User: The target is a DUF2141 domain-containing protein from Sphingomonadales.

Target sequence: MGFISVSGTRRAAPIWGLAALLSLTAASAPPPESGRPSIDVSISGLRNMNGQVLVCLTTNAKAFPDCSKDKASVKMAVKAVDAAHFRVAAPANGTYAIAVVHDENSNNKMDLAIFLPREGFGFSRNPTITVGAPSFKSASFAVTGDSEQAIRMKYML

Starting minibinder sequence: DAEEYLRIFDRHRDFMLRNIRHYFSGRERRRYERMFLRKWRRARYYVERYLYGGGDARAARDALADMRAYVRHFLRRTRRSFGFDFFDDD

A model of the two together, with the target as the first chain:
Amino acid sequence: MGFISVSGTRRAAPIWGLAALLSLTAASAPPPESGRPSIDVSISGLRNMNGQVLVCLTTNAKAFPDCSKDKASVKMAVKAVDAAHFRVAAPANGTYAIAVVHDENSNNKMDLAIFLPREGFGFSRNPTITVGAPSFKSASFAVTGDSEQAIRMKYML
Amino acid sequence: DAEEYLRIFDRHRDFMLRNIRHYFSGRERRRYERMFLRKWRRARYYVERYLYGGGDARAARDALADMRAYVRHFLRRTRRSFGFDFFDDD
């Protein structure tokens, strides 16, 4: 008797729909470690080759450019003599900003004279700097595979 | 080098005035300029005297701290920072 009309309606939301969702996400599966995006950075305008260049790569608009409180940032130090070109490995595709500091005495800090940076600094996309550090938006760029950033150092003092 | 430090000190004044004029106008700009210049002149006076061998180091330090505190007030108002770090100090 046709009271198993319930049977016709219990073809659960087709597994086909779930499979389609899975196939959409499968295309975004993270690649092996060797497939992580890389950013080729070139630095120009260092006033001398003393010390090192401190580098911060971040996605955190609120913390940028201060990576000391951004645990997810990629931080590195490159000897000033090697800083003309180097690579930074990004953990994934995404929107990043880069900040750099010319740490001439290798104390792992941006030294300040009175309240202005004593040492050089720079940012991805080379935003105009009239007052303090630029916004994350003005320095940010998309990483969708390997990319390049040319950063010009600026010295206020 | 005392002369170099004082040139850096004067560049700080010029930079701060440009920032005030960038963010403020009219009566509010004049208030920030007046207050900053008062603190900067006091700090400049005590620092210069100390650097040339006659000044009170505590007075210079206190005048600098007072000026820096005012600059921090400005930075909070304009949501700016003049310095930043990449590594923890701890």

Reply: Every structure and binding outcome discussed here is a computational prediction, not a measurement.

User: Could serine in place of the binder's Asp56 strengthen binding?

Reply: No, predicted binding stays about level. The change removes a negative charge from a loop, but neither version can be placed reliably on the target, so there are no contacts to compare. The starting design remains the parent sequence, on which changes are made.

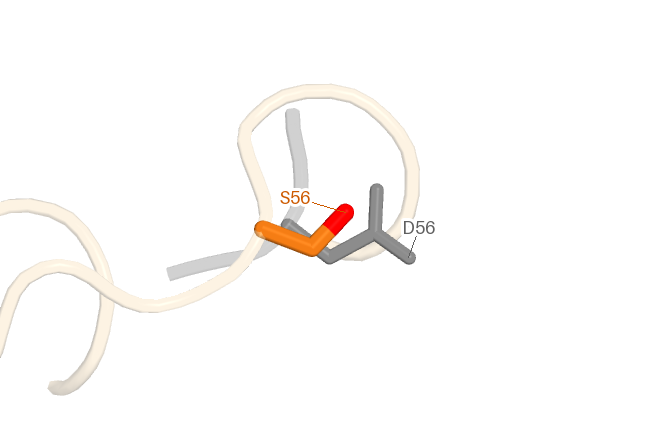
Serine (orange) in place of binder Asp56 (gray), with no target residue (blue in other close-ups) near enough to draw. Throughout, dashed lines are the polar contacts of just the one model drawn; a bond that most other predictions lack is treated as absent in the text.

User: Should the candidate with valine in place of Phe82 bind worse than the parent sequence?

Reply: No, it is predicted to bind about the same. This loop side chain becomes smaller but stays hydrophobic, and the binder's placement is still uncertain. Phe82 stays.

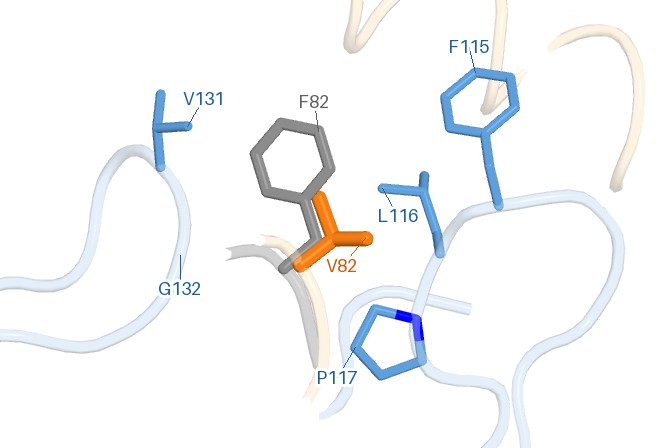
Valine in place of binder Phe82, with target Phe115, Leu116, Pro117, Val131 and Gly132.

User: Is the candidate with arginine in place of His12 and asparagine in place of Asp85 better, worse or the same?

Reply: Worse, by prediction. These changes, in helix 1 and a loop respectively, both make the binder more positive. Neither can be singled out, and no dependable contacts explain the decline.

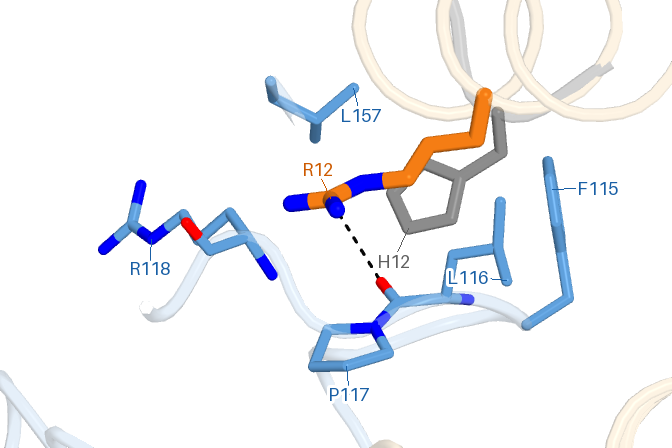
Arginine in place of binder His12, with the old binder laid onto the new pose near target Phe115, Leu116 and Leu157.

User: With aspartate in place of Phe84, would binding suffer?

Reply: Yes, modelled binding would suffer. An aromatic loop residue becomes small and charged. Losing hydrophobic surface may be the cost, though neither version has a trustworthy placement to confirm it.

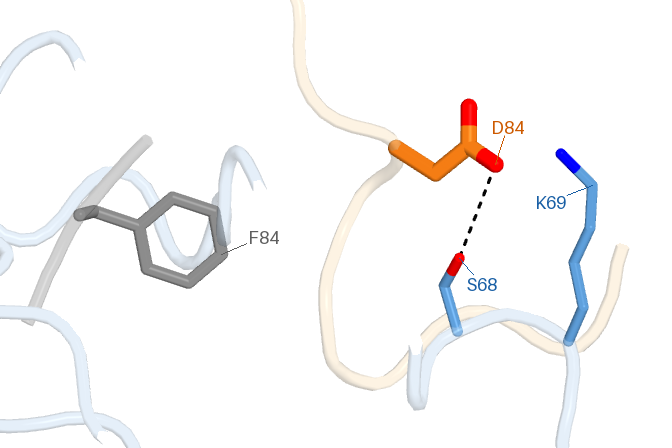
Aspartate in place of binder Phe84, with the old binder laid onto the new pose near target Ser68 and Lys69.

User: Say whether phenylalanine in place of His12 raises binding.

Reply: It doesn't; it lowers predicted binding. Helix 1 keeps a ring here but loses the nitrogens that can form hydrogen bonds. Both complexes are too uncertain to reveal a cause, and the parent sequence is unchanged.

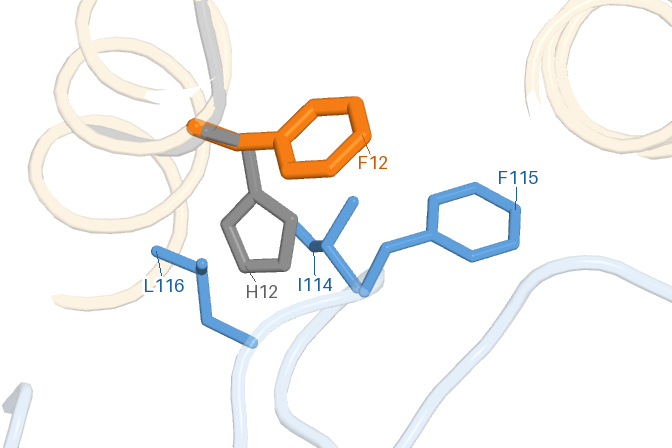
Phenylalanine in place of binder His12, with the old binder laid onto the new pose near target Ile114, Phe115 and Leu116.

User: Could isoleucine in place of Arg11, together with tryptophan in place of Phe84, boost binding?

Reply: Yes, predicted binding rises greatly, and the binder now takes a well-defined position. Ile11, in helix 1, rests against target Leu157. In the loop, Trp84 nestles among target Leu112, Pro117, Phe121, Gly132 and Met156, and hydrogen-bonds to the backbone of target Phe115.

Isoleucine plausibly suits a leucine neighbour better than charged arginine does, while tryptophan offers a broad ring plus a hydrogen-bond donor that phenylalanine lacks. The credit cannot be divided between them, and both enter the parent sequence.

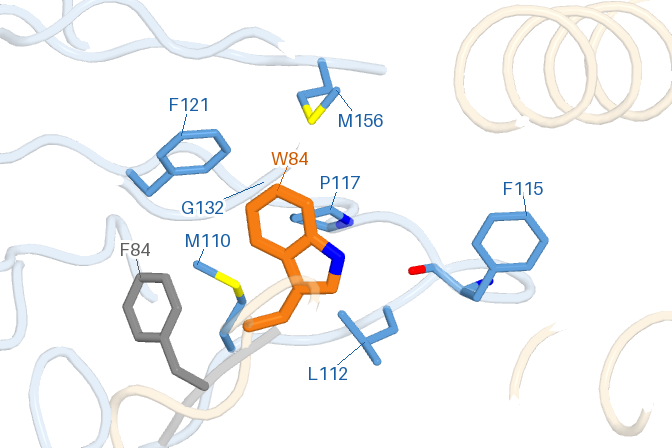
Tryptophan in place of binder Phe84, with target Leu112, Phe115, Pro117, Phe121, Gly132 and Met156.

User: Should tryptophan in place of His12 give worse binding than this new parent sequence?

Reply: Yes, far worse in the predictions. The binder's His12 lies against target Ile114, Phe115, Leu116 and Leu157, and hydrogen-bonds to the backbone of Phe115 and Leu116. With tryptophan, no reliable complex emerges. The larger ring probably cannot reproduce that geometry.

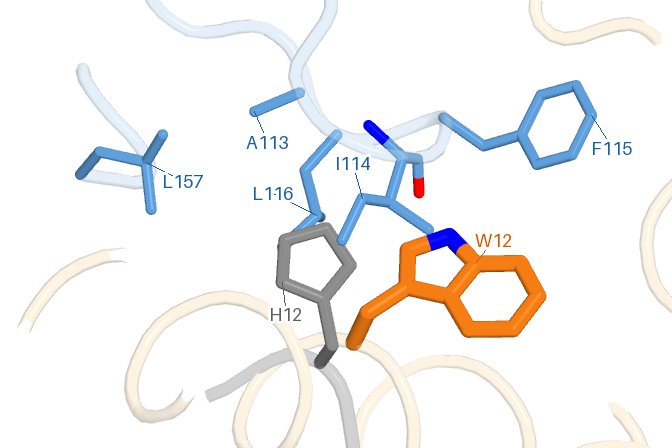
Tryptophan in place of binder His12, with target Ala113 through Leu116 and Leu157.

User: Is methionine in place of His12 better, worse or the same?

Reply: Worse, as modelled. Methionine still touches target Ile114 and Leu116, but loses Phe115, Leu157 and the hydrogen bonds. Binder Tyr5 and Ile8 gain contact with target Ile114, and Ile8 with Ala113 too. Meanwhile, binder Leu64 and Arg68 leave Ile114, and binder Tyr23 leaves target Val131. Nonpolar contact seems a poor substitute for histidine's bonds to the backbone.

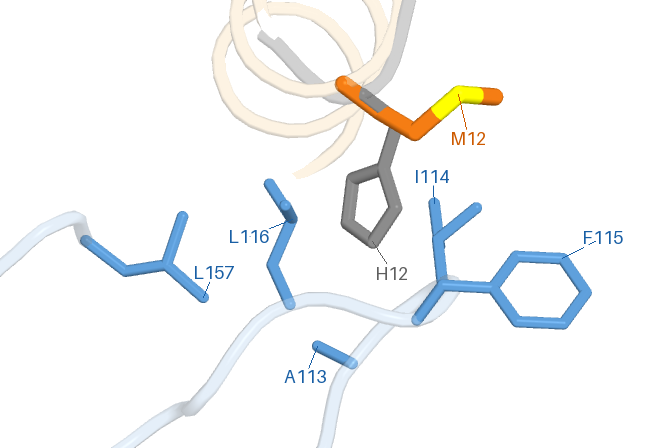
Methionine in place of binder His12, with target Ala113 through Leu116 and Leu157.

User: With histidine in place of Leu64 and glutamate in place of Gly83, would binding suffer?

Reply: Yes, predicted binding would suffer badly. Position 64, in helix 3, meets target Ile114 either way. The binder's loop residue Gly83 grazes target Pro65 and Ala133, whereas glutamate finds no lasting partner.

Binder Phe82 loses its backbone hydrogen bond with target Ala133, binder Arg18 its bond to target Thr130, and binder Trp84 its contact with target Met156. New contacts join binder Met16, Phe82 and Trp84 to target Phe115, Gly132 and Ala133, respectively. Glycine may permit a loop shape that glutamate disfavors, but neither change is tested alone.

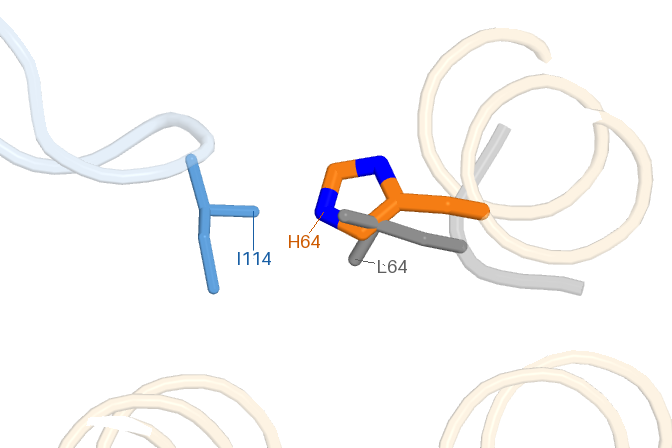
Histidine in place of binder Leu64, with target Ile114.

User: Say whether tyrosine in place of His12 raises binding.

Reply: It doesn't; computed binding falls sharply. Histidine's hold on target Ile114 through Leu116 and Leu157 gives way to an uncertain placement. Tyrosine can hydrogen-bond, but its hydroxyl presumably sits too far out to engage the same backbone atoms.

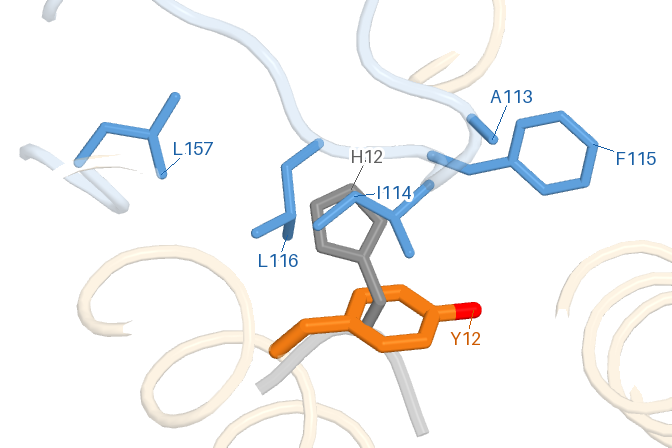
Tyrosine in place of binder His12, with target Ala113 through Leu116 and Leu157.

User: Could asparagine in place of Asp89 boost binding?

Reply: No, it is expected to reduce binding. This loop aspartate only brushes target Asn108, and asparagine keeps no consistent contact. Elsewhere, binder His12 and Phe87 lose touch with target Leu157 and Cys67, respectively, and binder Arg18 loses its hydrogen bond to target Thr130. The effect may be indirect, since the local contact explains little. Asp89 stays.

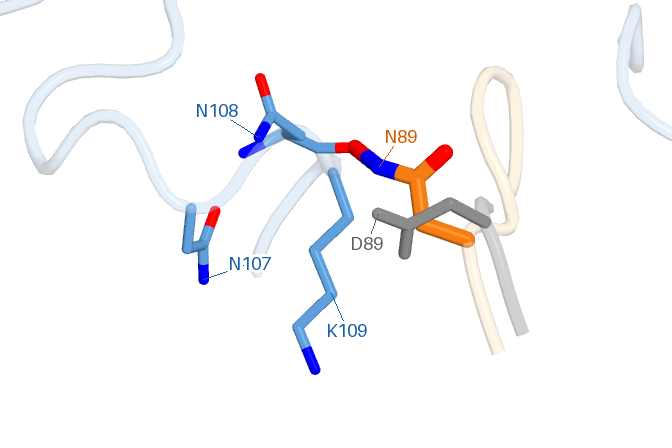
Asparagine in place of binder Asp89, with target Asn107, Asn108 and Lys109.

User: Should the candidate with leucine in place of Phe9 bind worse than the parent sequence?

Reply: No, it is predicted to bind better. Both side chains reach from helix 1 to target Ile114, and binder Leu64 loses its contact with that residue. The smaller leucine may fit more comfortably, though the contacts alone don't explain the gain. Leu9 joins Ile11 and Trp84 in the parent sequence.

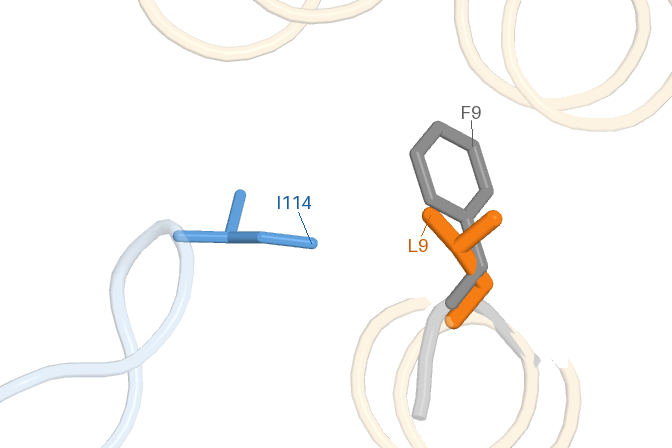
Leucine in place of binder Phe9, with target Ile114.

User: Is the candidate with arginine in place of Tyr23 and phenylalanine in place of Arg68 better, worse or the same?

Reply: Far worse, by prediction. In the parent sequence, Tyr23 of helix 1 leans on target Val131, and Arg68 of helix 3 on target Ile114. The candidate has no dependable placement. A charge may suit valine poorly, or a rigid ring may crowd isoleucine, but the two effects cannot be separated.

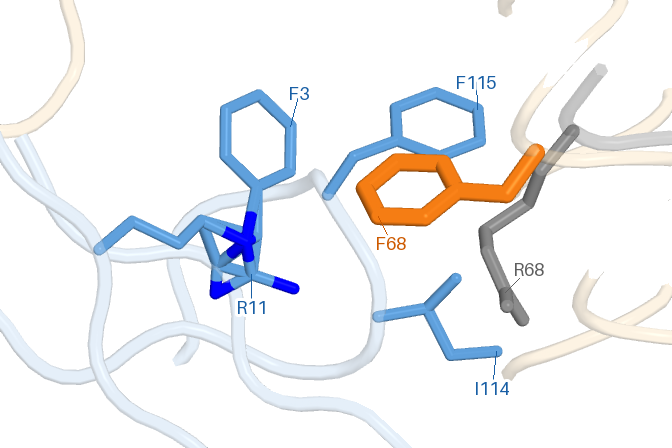
Phenylalanine in place of binder Arg68, with target Phe3, Arg11, Ile114 and Phe115.

User: With Leu9 now present, would binding suffer from methionine in place of His12?

Reply: Yes, modelled binding would suffer again. Here histidine hydrogen-bonds to the backbone of target Ala113, Phe115 and Leu116, and also touches Ile114 and Leu157. Methionine keeps only nonpolar contact with Ile114 and Leu116. Binder Tyr5 and Ile8 gain the same contacts as before, while binder Asn19 loses its hydrogen bond to target Val131 and binder Arg68 parts from target Ile114. This again suggests that histidine's hydrogen bonds matter.

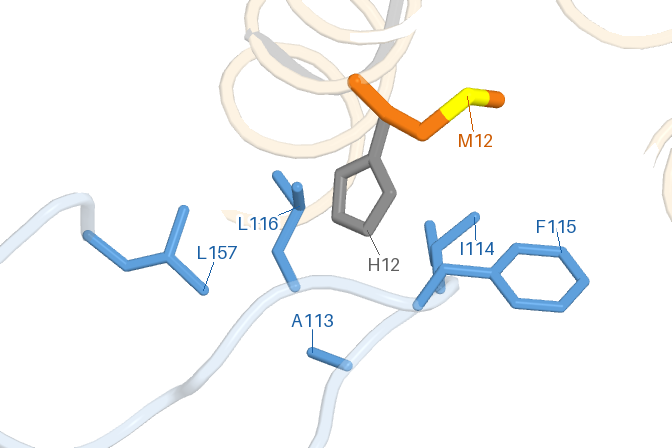
Methionine in place of binder His12, with target Ala113 through Leu116 and Leu157.

User: Say whether isoleucine in place of Phe15 raises binding.

Reply: It doesn't; predicted binding drops steeply. Phe15, in helix 1, spans target Leu116, Val131 and Met156, but isoleucine misses Val131. Binder Arg18, Tyr23 and Phe86 also lose their respective interactions with target Thr130, Val131 and Phe121. Binder Tyr5 and Leu64 pick up target Ile114, and binder Met67 picks up target Phe115, without making up the loss. The site seems to need the ring's reach as well as its hydrophobicity.

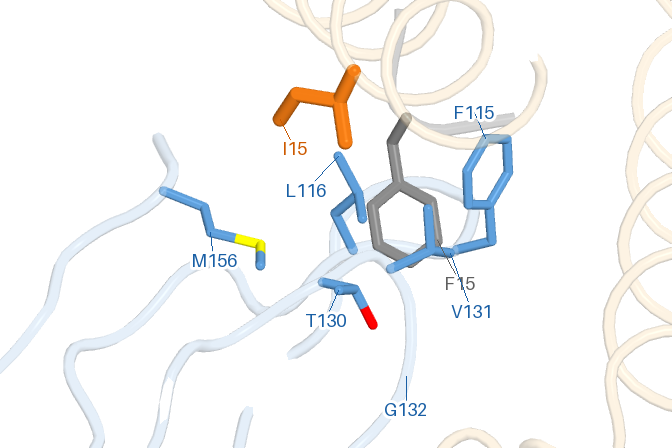
Isoleucine in place of binder Phe15, with target Leu116, Thr130, Val131 and Met156.

User: Could glutamine in place of Phe15, with isoleucine in place of Arg68, boost binding?

Reply: No, it is expected to reduce binding greatly. The parent sequence meets target Leu116, Val131 and Met156 through Phe15, and target Ile114 through Arg68, whereas this candidate cannot be positioned with confidence. Polar glutamine is probably ill suited to that hydrophobic patch, though the change at 68 may contribute.

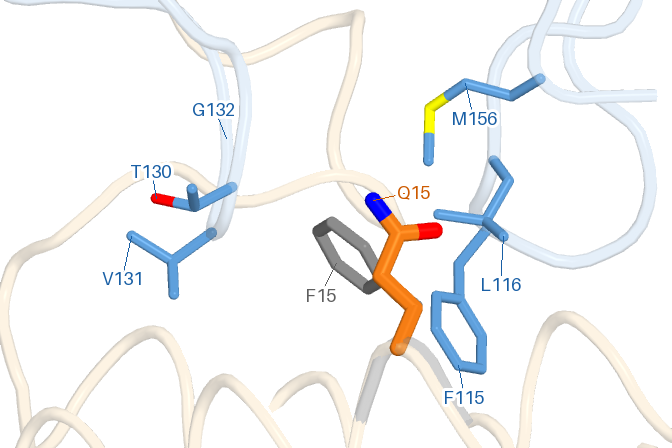
Glutamine in place of binder Phe15, with the candidate laid onto the earlier pose near target Leu116, Val131 and Met156.

User: Which design comes out best overall?

Reply: The one with leucine in place of Phe9, isoleucine in place of Arg11 and tryptophan in place of Phe84. It is predicted to bind far better than the start, with a confidently modelled interface.

Final sequence: DAEEYLRILDIHRDFMLRNIRHYFSGRERRRYERMFLRKWRRARYYVERYLYGGGDARAARDALADMRAYVRHFLRRTRRSFGWDFFDDD

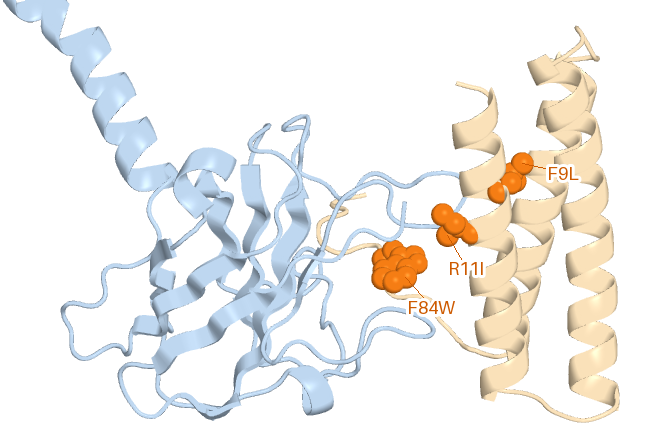
The whole final complex, with the target pale blue, the binder pale orange and the side chains that differ from the start as orange spheres.

User: What does this target want from a binder?

Reply: The predictions favor hydrophobic contact with the target's loops, combined with hydrogen bonds to their backbone. On binder helix 1, that means histidine at 12 for the backbone of target Ala113, Phe115 and Leu116, phenylalanine at 15 to bridge target Leu116, Val131 and Met156, and leucine at 9 beside target Ile114. Isoleucine at 11 and tryptophan at 84 are favored as a pair, the first against target Leu157 and the second, in the final design, among target Leu116, Pro117, Phe121, Gly132 and Met156.

In the model, binder Arg18 and Asn19 also bond to the backbone of target Thr130 and Val131, while the rings of binder Phe86 and Phe87 cover target strand residues including Leu54, Val101 and Phe123. No candidate tests those binder positions.

The predictions disfavor swapping the binder's His12 for methionine or a larger aromatic, shortening Phe15 to isoleucine, putting aspartate at 84, or replacing Asp89 with asparagine. They also disfavor the paired changes tried at 64 and 83, at 23 and 68, and at 15 and 68, without showing each change's share.